# Fitting a minibinder to an HI0074 family protein

How does a small protein grip a surface where charged side chains crowd around a little hydrophobic patch? It has to cover the nonpolar atoms while finding partners for polar groups that would otherwise be content in water. That is the problem posed by this mostly helical site on a bacterial nucleotidyltransferase substrate binding protein of the HI0074 family.

Target sequence: MEGSYFYYNAEHHCNANGGAIPKSSLLKMNPNKDIHWIQRFQNFDRAFLLLRSALEERGLEQMSDLEKEGLIQRFEYSYELAWKTMKDYLEEHGTNINPATPRNVIKEAFSAKIITDGQVWVDMLLHRNLLSHTYDFSKFQEVLDAVVSRYLSAQEQLHEWFLTRQMEP

Starting minibinder, 84 residues: SLEAELRAALKEVLEEYTKFSPSEIDNIVNEAADLFADVKEEGLEEEEAKKAVRKGAGRLADLFQISPEVLQKLIDVLIEYVLQ

Modelled complex:
């Protein structure tokens, strides 16, 4: 039996991106990228960064109606990828979600402490459903205000949670 | 199966017309197959199906930075799949 000594230095573990923000941090640092929930998380990571980047460049009051429509679409698919990432993670770690609806996934994710604010995710779900059932542009502004004030931060918390988990054996 | 045929057709377009790595092509194909299985199950008539395909394809293009030329080729494949 051959023993080997492995040394991990916390200072060297996190030094991959020298101040530049990559398009997806997962592609450079994920030794487990073939795992299904991690592949889904790569897509959530990309969608979250696109959403955040748009909001960092300009405030909502500086956006045209066309830009706001694009931002609504980015919110829609970042939310969809987020709850599907939570679903994939929970199922691959032994949670049986039946039926696997977004509401049931959010409930299980809160119970497992994957998300810290269950109500903000329920509100996200309700706004996403509103966008599917109405073509009322006044609702776009309500949704975008909530994204800026509440939803981006909630998605950021989830994003950080999964970043930590993708590096665990 | 129709899904297997969709996956092969999407992969062929992406391999032929893009510089995406094999891993990224697999990722795009998986997300497309997931998204458009739901669209197909809605049983939409032709005009509504085309609108749904264009919306979903637009999400893929934004997410993966797919050029308009390549995106139109993917849309053609996706419309055929959804309407079968």
């Amino acid at each position: 039996m051959e023993g080997s000594y492995f040394y991990y230095n916390a200072e060297h573990h996190c030094n991959a991106n020298g101040g530049a923000i990559p398009k997806s941090s997962l592609l450079k640092m994920n030794p487990n990228k073939d795992i299904h929930w991690i592949q889904r998380f790569q897509n959530f990571d990309r969608a979250f960064l696109l959403l955040r980047s748009a909001l960092e460049e300009r405030g909502l009051e500086q956006m045209s109606d066309l830009e706001k429509e694009g931002l609504i679409q980015r919110f829609e698919y970042s939310y969809e990828l987020a709850w599907k990432t939570m679903k994939d993670y929970l199922e691959e770690h032994g949670t049986n979600i039946n039926p696997a609806t977004p509401r049931n996934v959010i409930k299980e994710a809160f119970s497992a402490k994957i998300i810290t604010d269950g109500q903000v995710w329920v509100d996200m779900l309700l706004h996403r459903n509103l966008l599917s059932h109405t073509y009322d542009f006044s609702k776009f502004q309500e949704v975008l205000d909530a994204v800026v004030s509440r939803y981006l931060s909630a998605q950021e918390q989830l994003h950080e949670w999964f970043l930590t988990r993708q590096m665990e054996p | 199966s129709l899904e297997a045929e969709l996956r092969a057709a999407l992969k062929e377009v992406l391999e032929e017309y893009t510089k995406f790595s094999p891993s990224e092509i697999d990722n795009i194909v998986n997300e497309a197959a997931d998204l458009f299985a739901d669209v197909k199950e809605e049983g939409l008539e032709e005009e509504e199906a085309k609108k749904a395909v264009r919306k979903g394809a637009g999400r893929l293009a934004d997410l993966f930075q797919i050029s308009p030329e390549v995106l139109q080729k993917l849309i053609d494949v996706l419309i055929e799949y959804v309407l079968q």

All structures and outcomes here are computed predictions, and none has been confirmed by experiment.

At the start, binder helix 2 makes polar contacts: N27 and N30 hydrogen-bond to target N43 and Q39 respectively, E31 pairs with target R40, and D34 with target R40 and K84. On binder helix 3, R59 and D62 pair with target E80 and R74, while L63 and F64 supply nonpolar packing. Each variant is made from, and compared with, the best design so far, called the working design.

## The middle of the interface

What happens when E31→Q replaces an acid on binder helix 2 with an amide? The variant comes out behind in the prediction. Glutamine hydrogen-bonds to target N43 and Y77, but the salt bridge to target R40 is gone, and binder L63 loses touch with target L81. Since the side chains are similar in size, the charge probably matters.

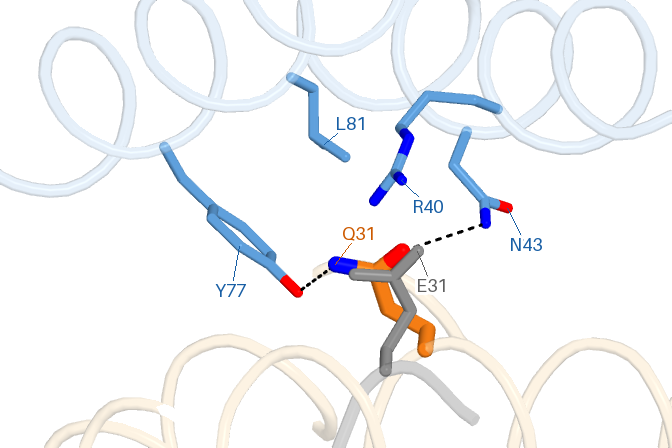
E31→Q near target R40, N43, Y77 and L81, with the old side chain in gray, the new one in orange and target residues in blue. Dashes in these pictures mark polar contacts in a single prediction; the text follows the consensus of the predictions, so the two can differ.

How does L63→P, on binder helix 3, fare? It falls far behind, with no reliably predicted placement on the target. Leucine lies against target R46, A47, Y77 and L81. Proline has a very different shape and lacks the backbone NH that a helix uses for hydrogen bonding, so it may disturb packing and helix alike.

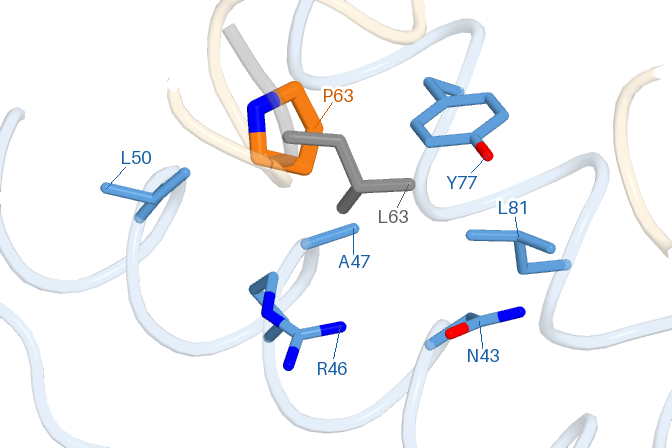
L63→P with target R46, A47, Y77 and L81.

What about an aromatic ring on helix 2, through E31→Y? This too comes out far behind, and the arrangement of the complex becomes uncertain. Tyrosine cannot reproduce the salt bridge to target R40, and its bulk may explain why it costs more than glutamine.

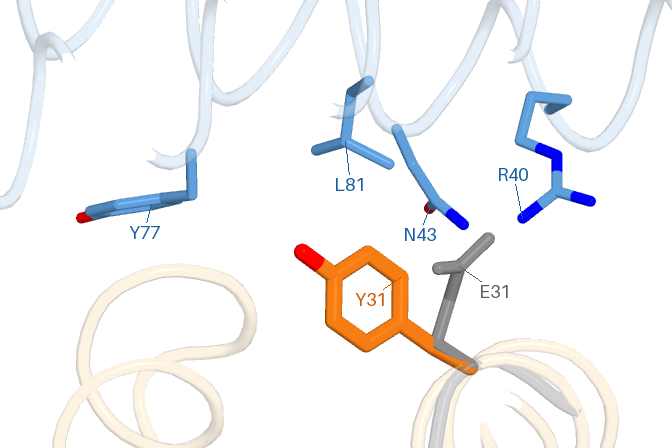
E31→Y, laid onto the earlier design's pose, near target R40, N43, Y77 and L81.

Where does F64→H, a smaller and more polar ring on helix 3, leave the design? The prediction puts it behind. Phenylalanine rests against target N43 and R46, whereas histidine hydrogen-bonds to R46. The binder moves, and its L63 gains target N43 but loses L81. The hydrogen bond seems a poor exchange for nonpolar cover.

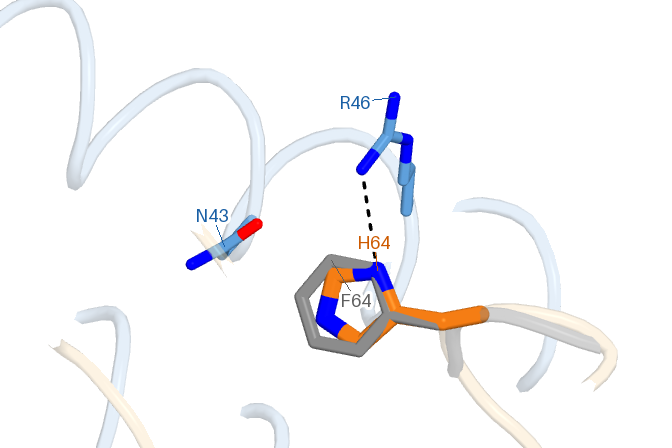
F64→H beside target N43 and R46, with the old binder laid onto the new pose.

## The salt bridges and their neighbors

What does reversing a charge on helix 3 with R59→E do? The variant comes out behind. In a shifted pose, glutamate still leans on target Y77, but arginine's salt bridge to target E80 is lost. An acid is plausibly unwelcome near the target's own acids, E76 and E80.

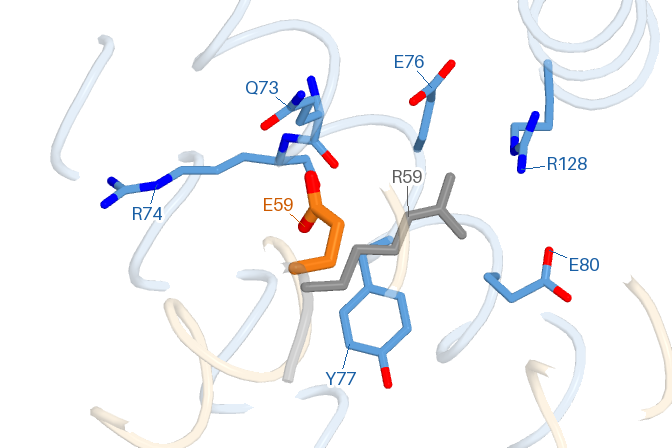
R59→E among target Q73, R74, E76, Y77 and E80.

Suppose D34→E lengthens an acid on helix 2 while Q65→F puts a ring in a binder loop: what follows? Together they land behind in the prediction. E34 keeps the salt bridges to target R40 and K84, and F65 reaches target H12, where glutamine has no lasting partner. However, the binder shifts and its L63 leaves target L81. Neither substitution can be blamed alone, but an added contact evidently need not improve the whole interface.

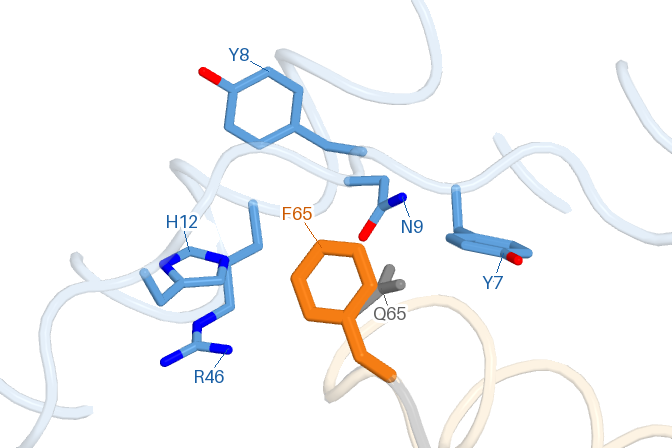
Q65→F near target Y7, Y8, N9 and H12, with the old binder laid onto the new pose.

How do the adjacent helix 3 substitutions D62→N and L63→S work out? They come out far behind, without a dependable model of the complex. Asparagine removes the charge with which D62, also in contact with target Y77, pairs with target R74. Serine removes most of the hydrocarbon covering target A47, Y77 and L81. Either loss could be responsible, and the starting sequence remains the working design.

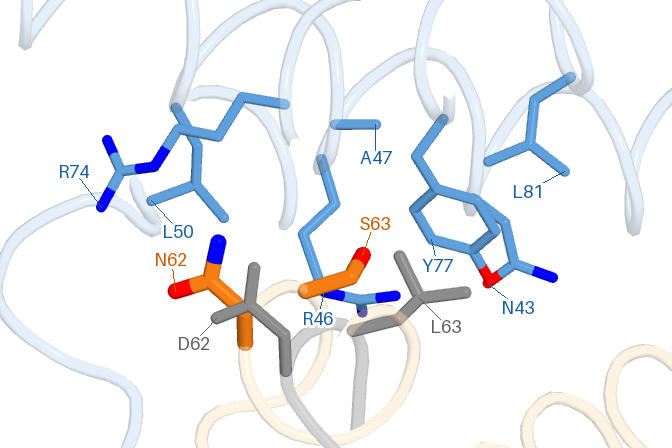
D62→N and L63→S with target R46, A47, R74, Y77 and L81.

What results from E24→W on helix 2 combined with L63→V on helix 3? The pair comes out ahead in the prediction, and both enter the working design. E24 has no regular partner, but tryptophan lies against target R46, a sensible match because aromatic rings associate well with arginine. Valine keeps target R46, A47 and Y77 while giving up L81. As the binder resettles, its K55 meets target Q73, its R59 hydrogen-bonds to that same residue, and its F64 leaves target R46. This variant cannot divide the credit between the substitutions.

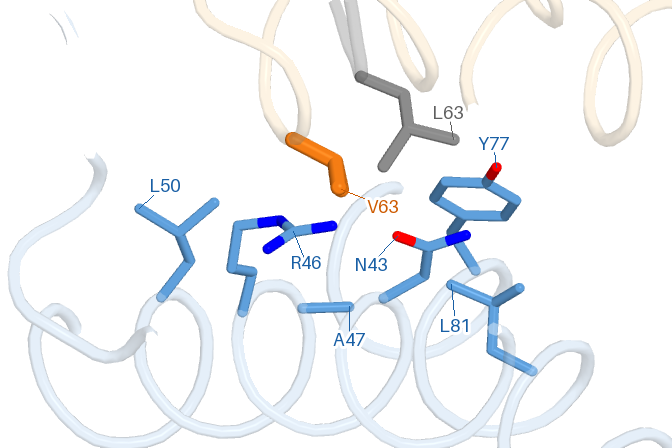
L63→V with target R46, A47, Y77 and L81.

## Helix 4 and the contact face of helix 3

What is the effect of I79→K, which puts a charge on binder helix 4? The prediction is about level, so the working design keeps isoleucine. The pose moves, but neither side chain holds a contact with the target, which probably explains the indifference.

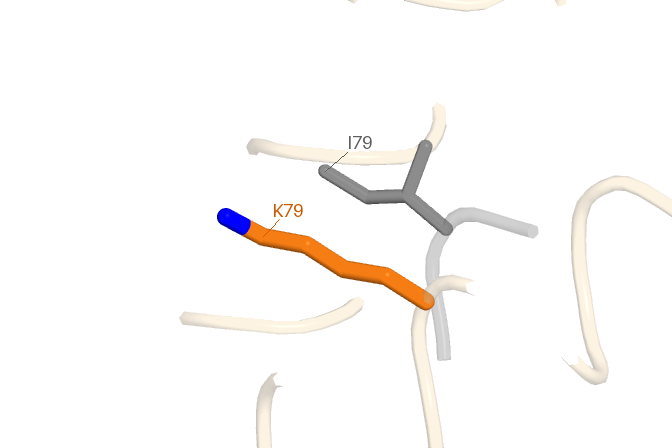
I79→K, with no target residue close enough to be drawn.

And if D62→E lengthens the acid on helix 3 by one methylene? The variant comes out ahead and becomes the working design. Glutamate preserves the salt bridge to target R74 and adds packing against target L50, while in the adjusted pose binder R59 settles against target Q73. The longer chain appears to offer nonpolar contact without sacrificing the charge pair.

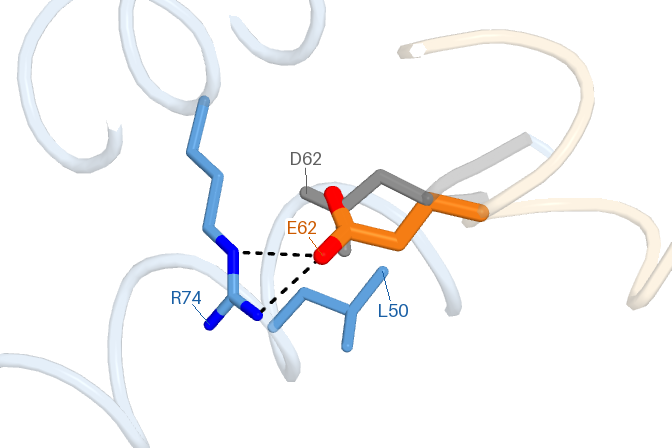
D62→E beside target L50 and R74.

What happens if V63→L now restores the original helix 3 residue? It comes out far behind in the prediction, and valine stays. Leucine retains valine's backbone hydrogen bond to target R46 and its contact with A47 and Y77, and even adds packing against target N43 and R46. The binder shifts, parting its R59 from packing on target Q73, though also drawing its D38 away from the like-charged target E80. These contacts do not readily explain so large a drop. Still, this single substitution shows that valine is favored alongside binder W24 and E62, perhaps because it lets the helix seat better.

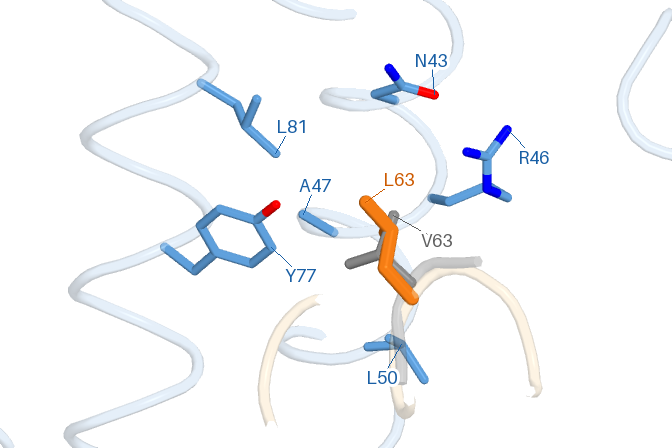
V63→L with target N43, R46, A47 and Y77.

How does a neutral amide on helix 3, from R59→Q, compare? The prediction places it ahead, and it joins the working design. Arginine touches target Q73 and Y77 and hydrogen-bonds to Q73, but holds its positive charge near target R74. Glutamine stays against Y77 and hydrogen-bonds to target E76 and the backbone of Q73. The accompanying shift brings binder K55 near target R128, another like-charge pairing. Taken with the glutamate variant, this suggests that a neutral hydrogen-bonding group suits a spot flanked by both kinds of charge.

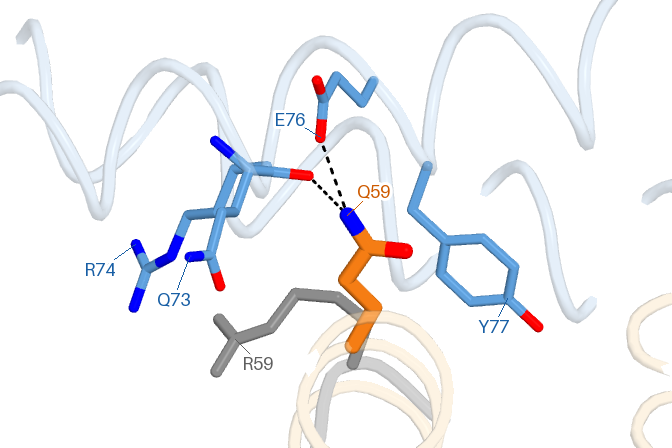
R59→Q among target Q73, R74, E76 and Y77.

## The rim and helix 1

What comes of E48→I, a hydrophobic residue earlier in helix 3? It finishes roughly even and is not carried forward. Glutamate only grazes target Y135, and isoleucine has no consistent partner. A change of pose brings binder L35 against target E80 and binder Q59 against target Q73, with no clear net benefit.

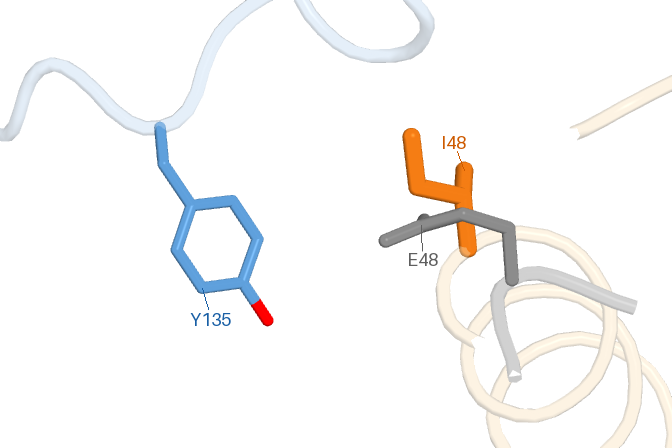
E48→I near target Y135.

Where does R7→V, on binder helix 1, end up? It is also about level in the prediction, and arginine stays. Although the pose shifts, neither residue engages the target steadily, so this position seems to have little say in the interface.

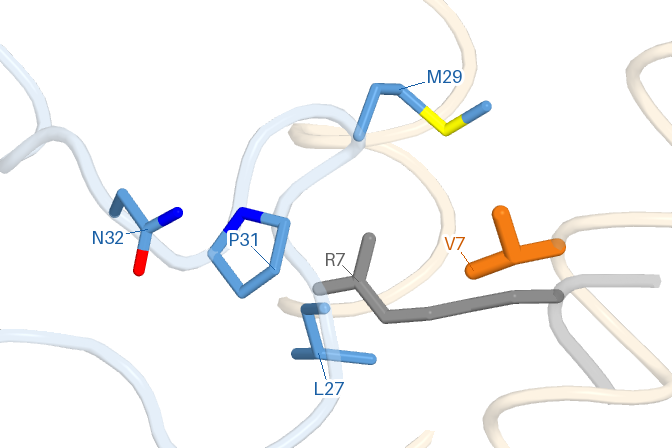
R7→V with target L27, M29, P31 and N32.

## Helix 2 and the polar contacts

What do L35→I on helix 2 and Q59→N on helix 3 do together? They come out behind. Leucine's faint contact with target Y77 and K84 disappears, and asparagine keeps target Y77 but lacks glutamine's hydrogen bonds to Q73 and E76. In the shifted complex, binder K55 leaves target Q73, although binder N30 hydrogen-bonds to target Q39 and binder V63 gains packing with target R46. The shorter amide may lack the necessary reach, but position 35 could contribute too.

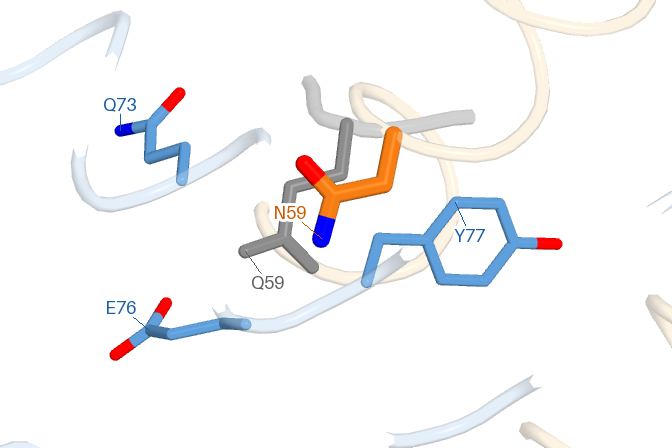
Q59→N beside target Q73, E76 and Y77.

How does the design respond to E31→G on helix 2? It drops far behind in the prediction, with no trustworthy docked arrangement. In the working design, glutamate pairs with target R40 and both touches and hydrogen-bonds to target N43. Glycine has no side chain to do this, and its flexibility may also loosen the helix.

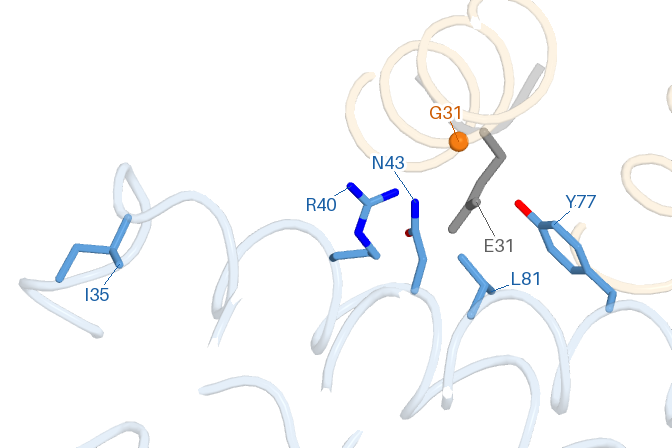
E31→G with target R40, N43, Y77 and L81.

What about trimming its neighbor with N30→A? The outcome is essentially unchanged, and the substitution is not kept. By now asparagine only brushes target Q39, while alanine rests against target I35. One modest contact appears to stand in for another.

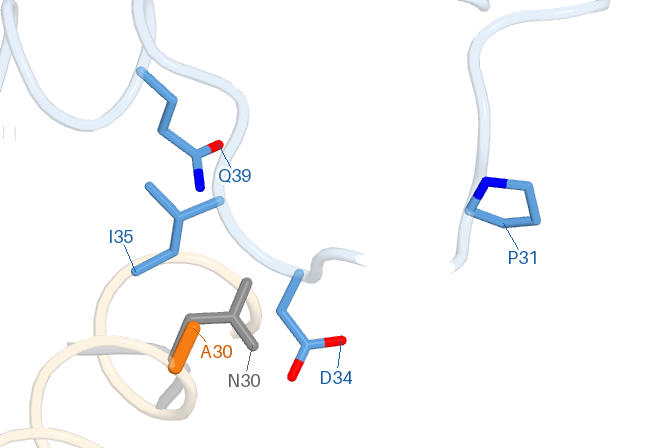
N30→A near target P31, D34, I35 and Q39.

What follows when N27→Q lengthens an amide on helix 2? The variant comes out far behind. Asparagine lies against target Q39 and hydrogen-bonds to target N43, whereas glutamine bonds to target R46 instead. The binder shifts, adding packing between its D34 and target K84. The amide group is the same, so the likely cause is that extra reach steers it to a less useful partner.

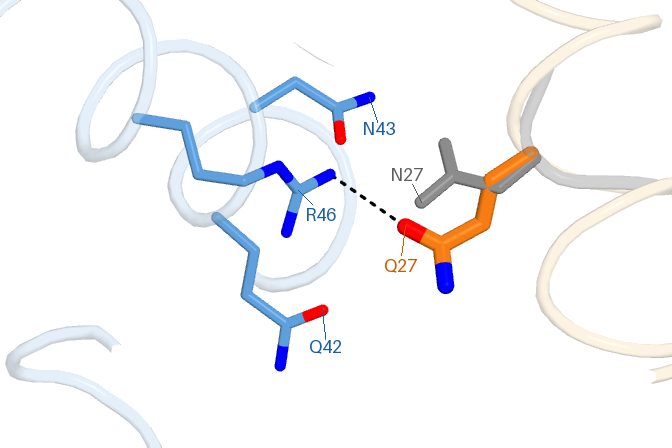
N27→Q near target Q42, N43 and R46, with the old binder laid onto the new pose.

## The interface as a whole

The best design overall carries E24→W, R59→Q, D62→E and L63→V. It comes out far ahead of the start in the prediction, with a confidently modelled interface.

Final sequence: SLEAELRAALKEVLEEYTKFSPSWIDNIVNEAADLFADVKEEGLEEEEAKKAVRKGAGQLAEVFQISPEVLQKLIDVLIEYVLQ

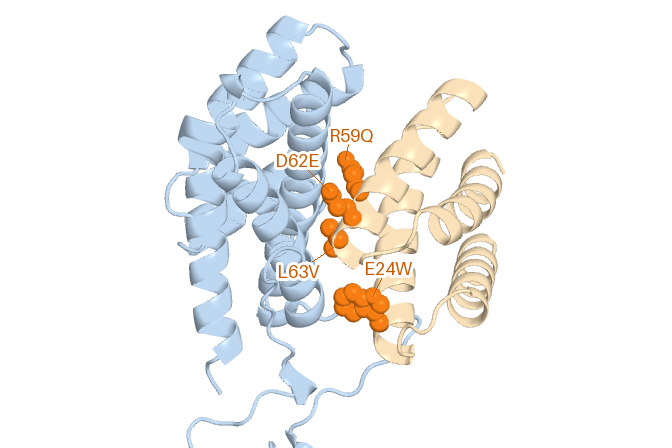
The final complex, with the target in pale blue, the binder in pale orange and the side chains that differ from the start as orange spheres.

So what does this target want? On binder helix 2, the predictions favor acids facing target R40 and K84, most clearly E31, accompanied by D34 and D38. They also favor the short amide of binder N27 at target N43. Binder W24 covers target R46, though its contribution is never tested alone.

On binder helix 3, they favor a neutral Q59 that reaches target Q73 and E76, a long acid at 62 that meets target L50 and R74, compact valine at 63 against target A47 and Y77, and phenylalanine at 64 against target N43. Binder K55 adds a salt bridge to target E76. The substitutions tried at binder positions 7, 30, 48 and 79 matter little.

The predictions argue against removing the acid at binder position 31, and against an acid at 59, proline at 63 or histidine at 64. Length has to be judged position by position: one extra carbon is favored at 62, but is costly at 27 and, alongside W24 and E62, at 63.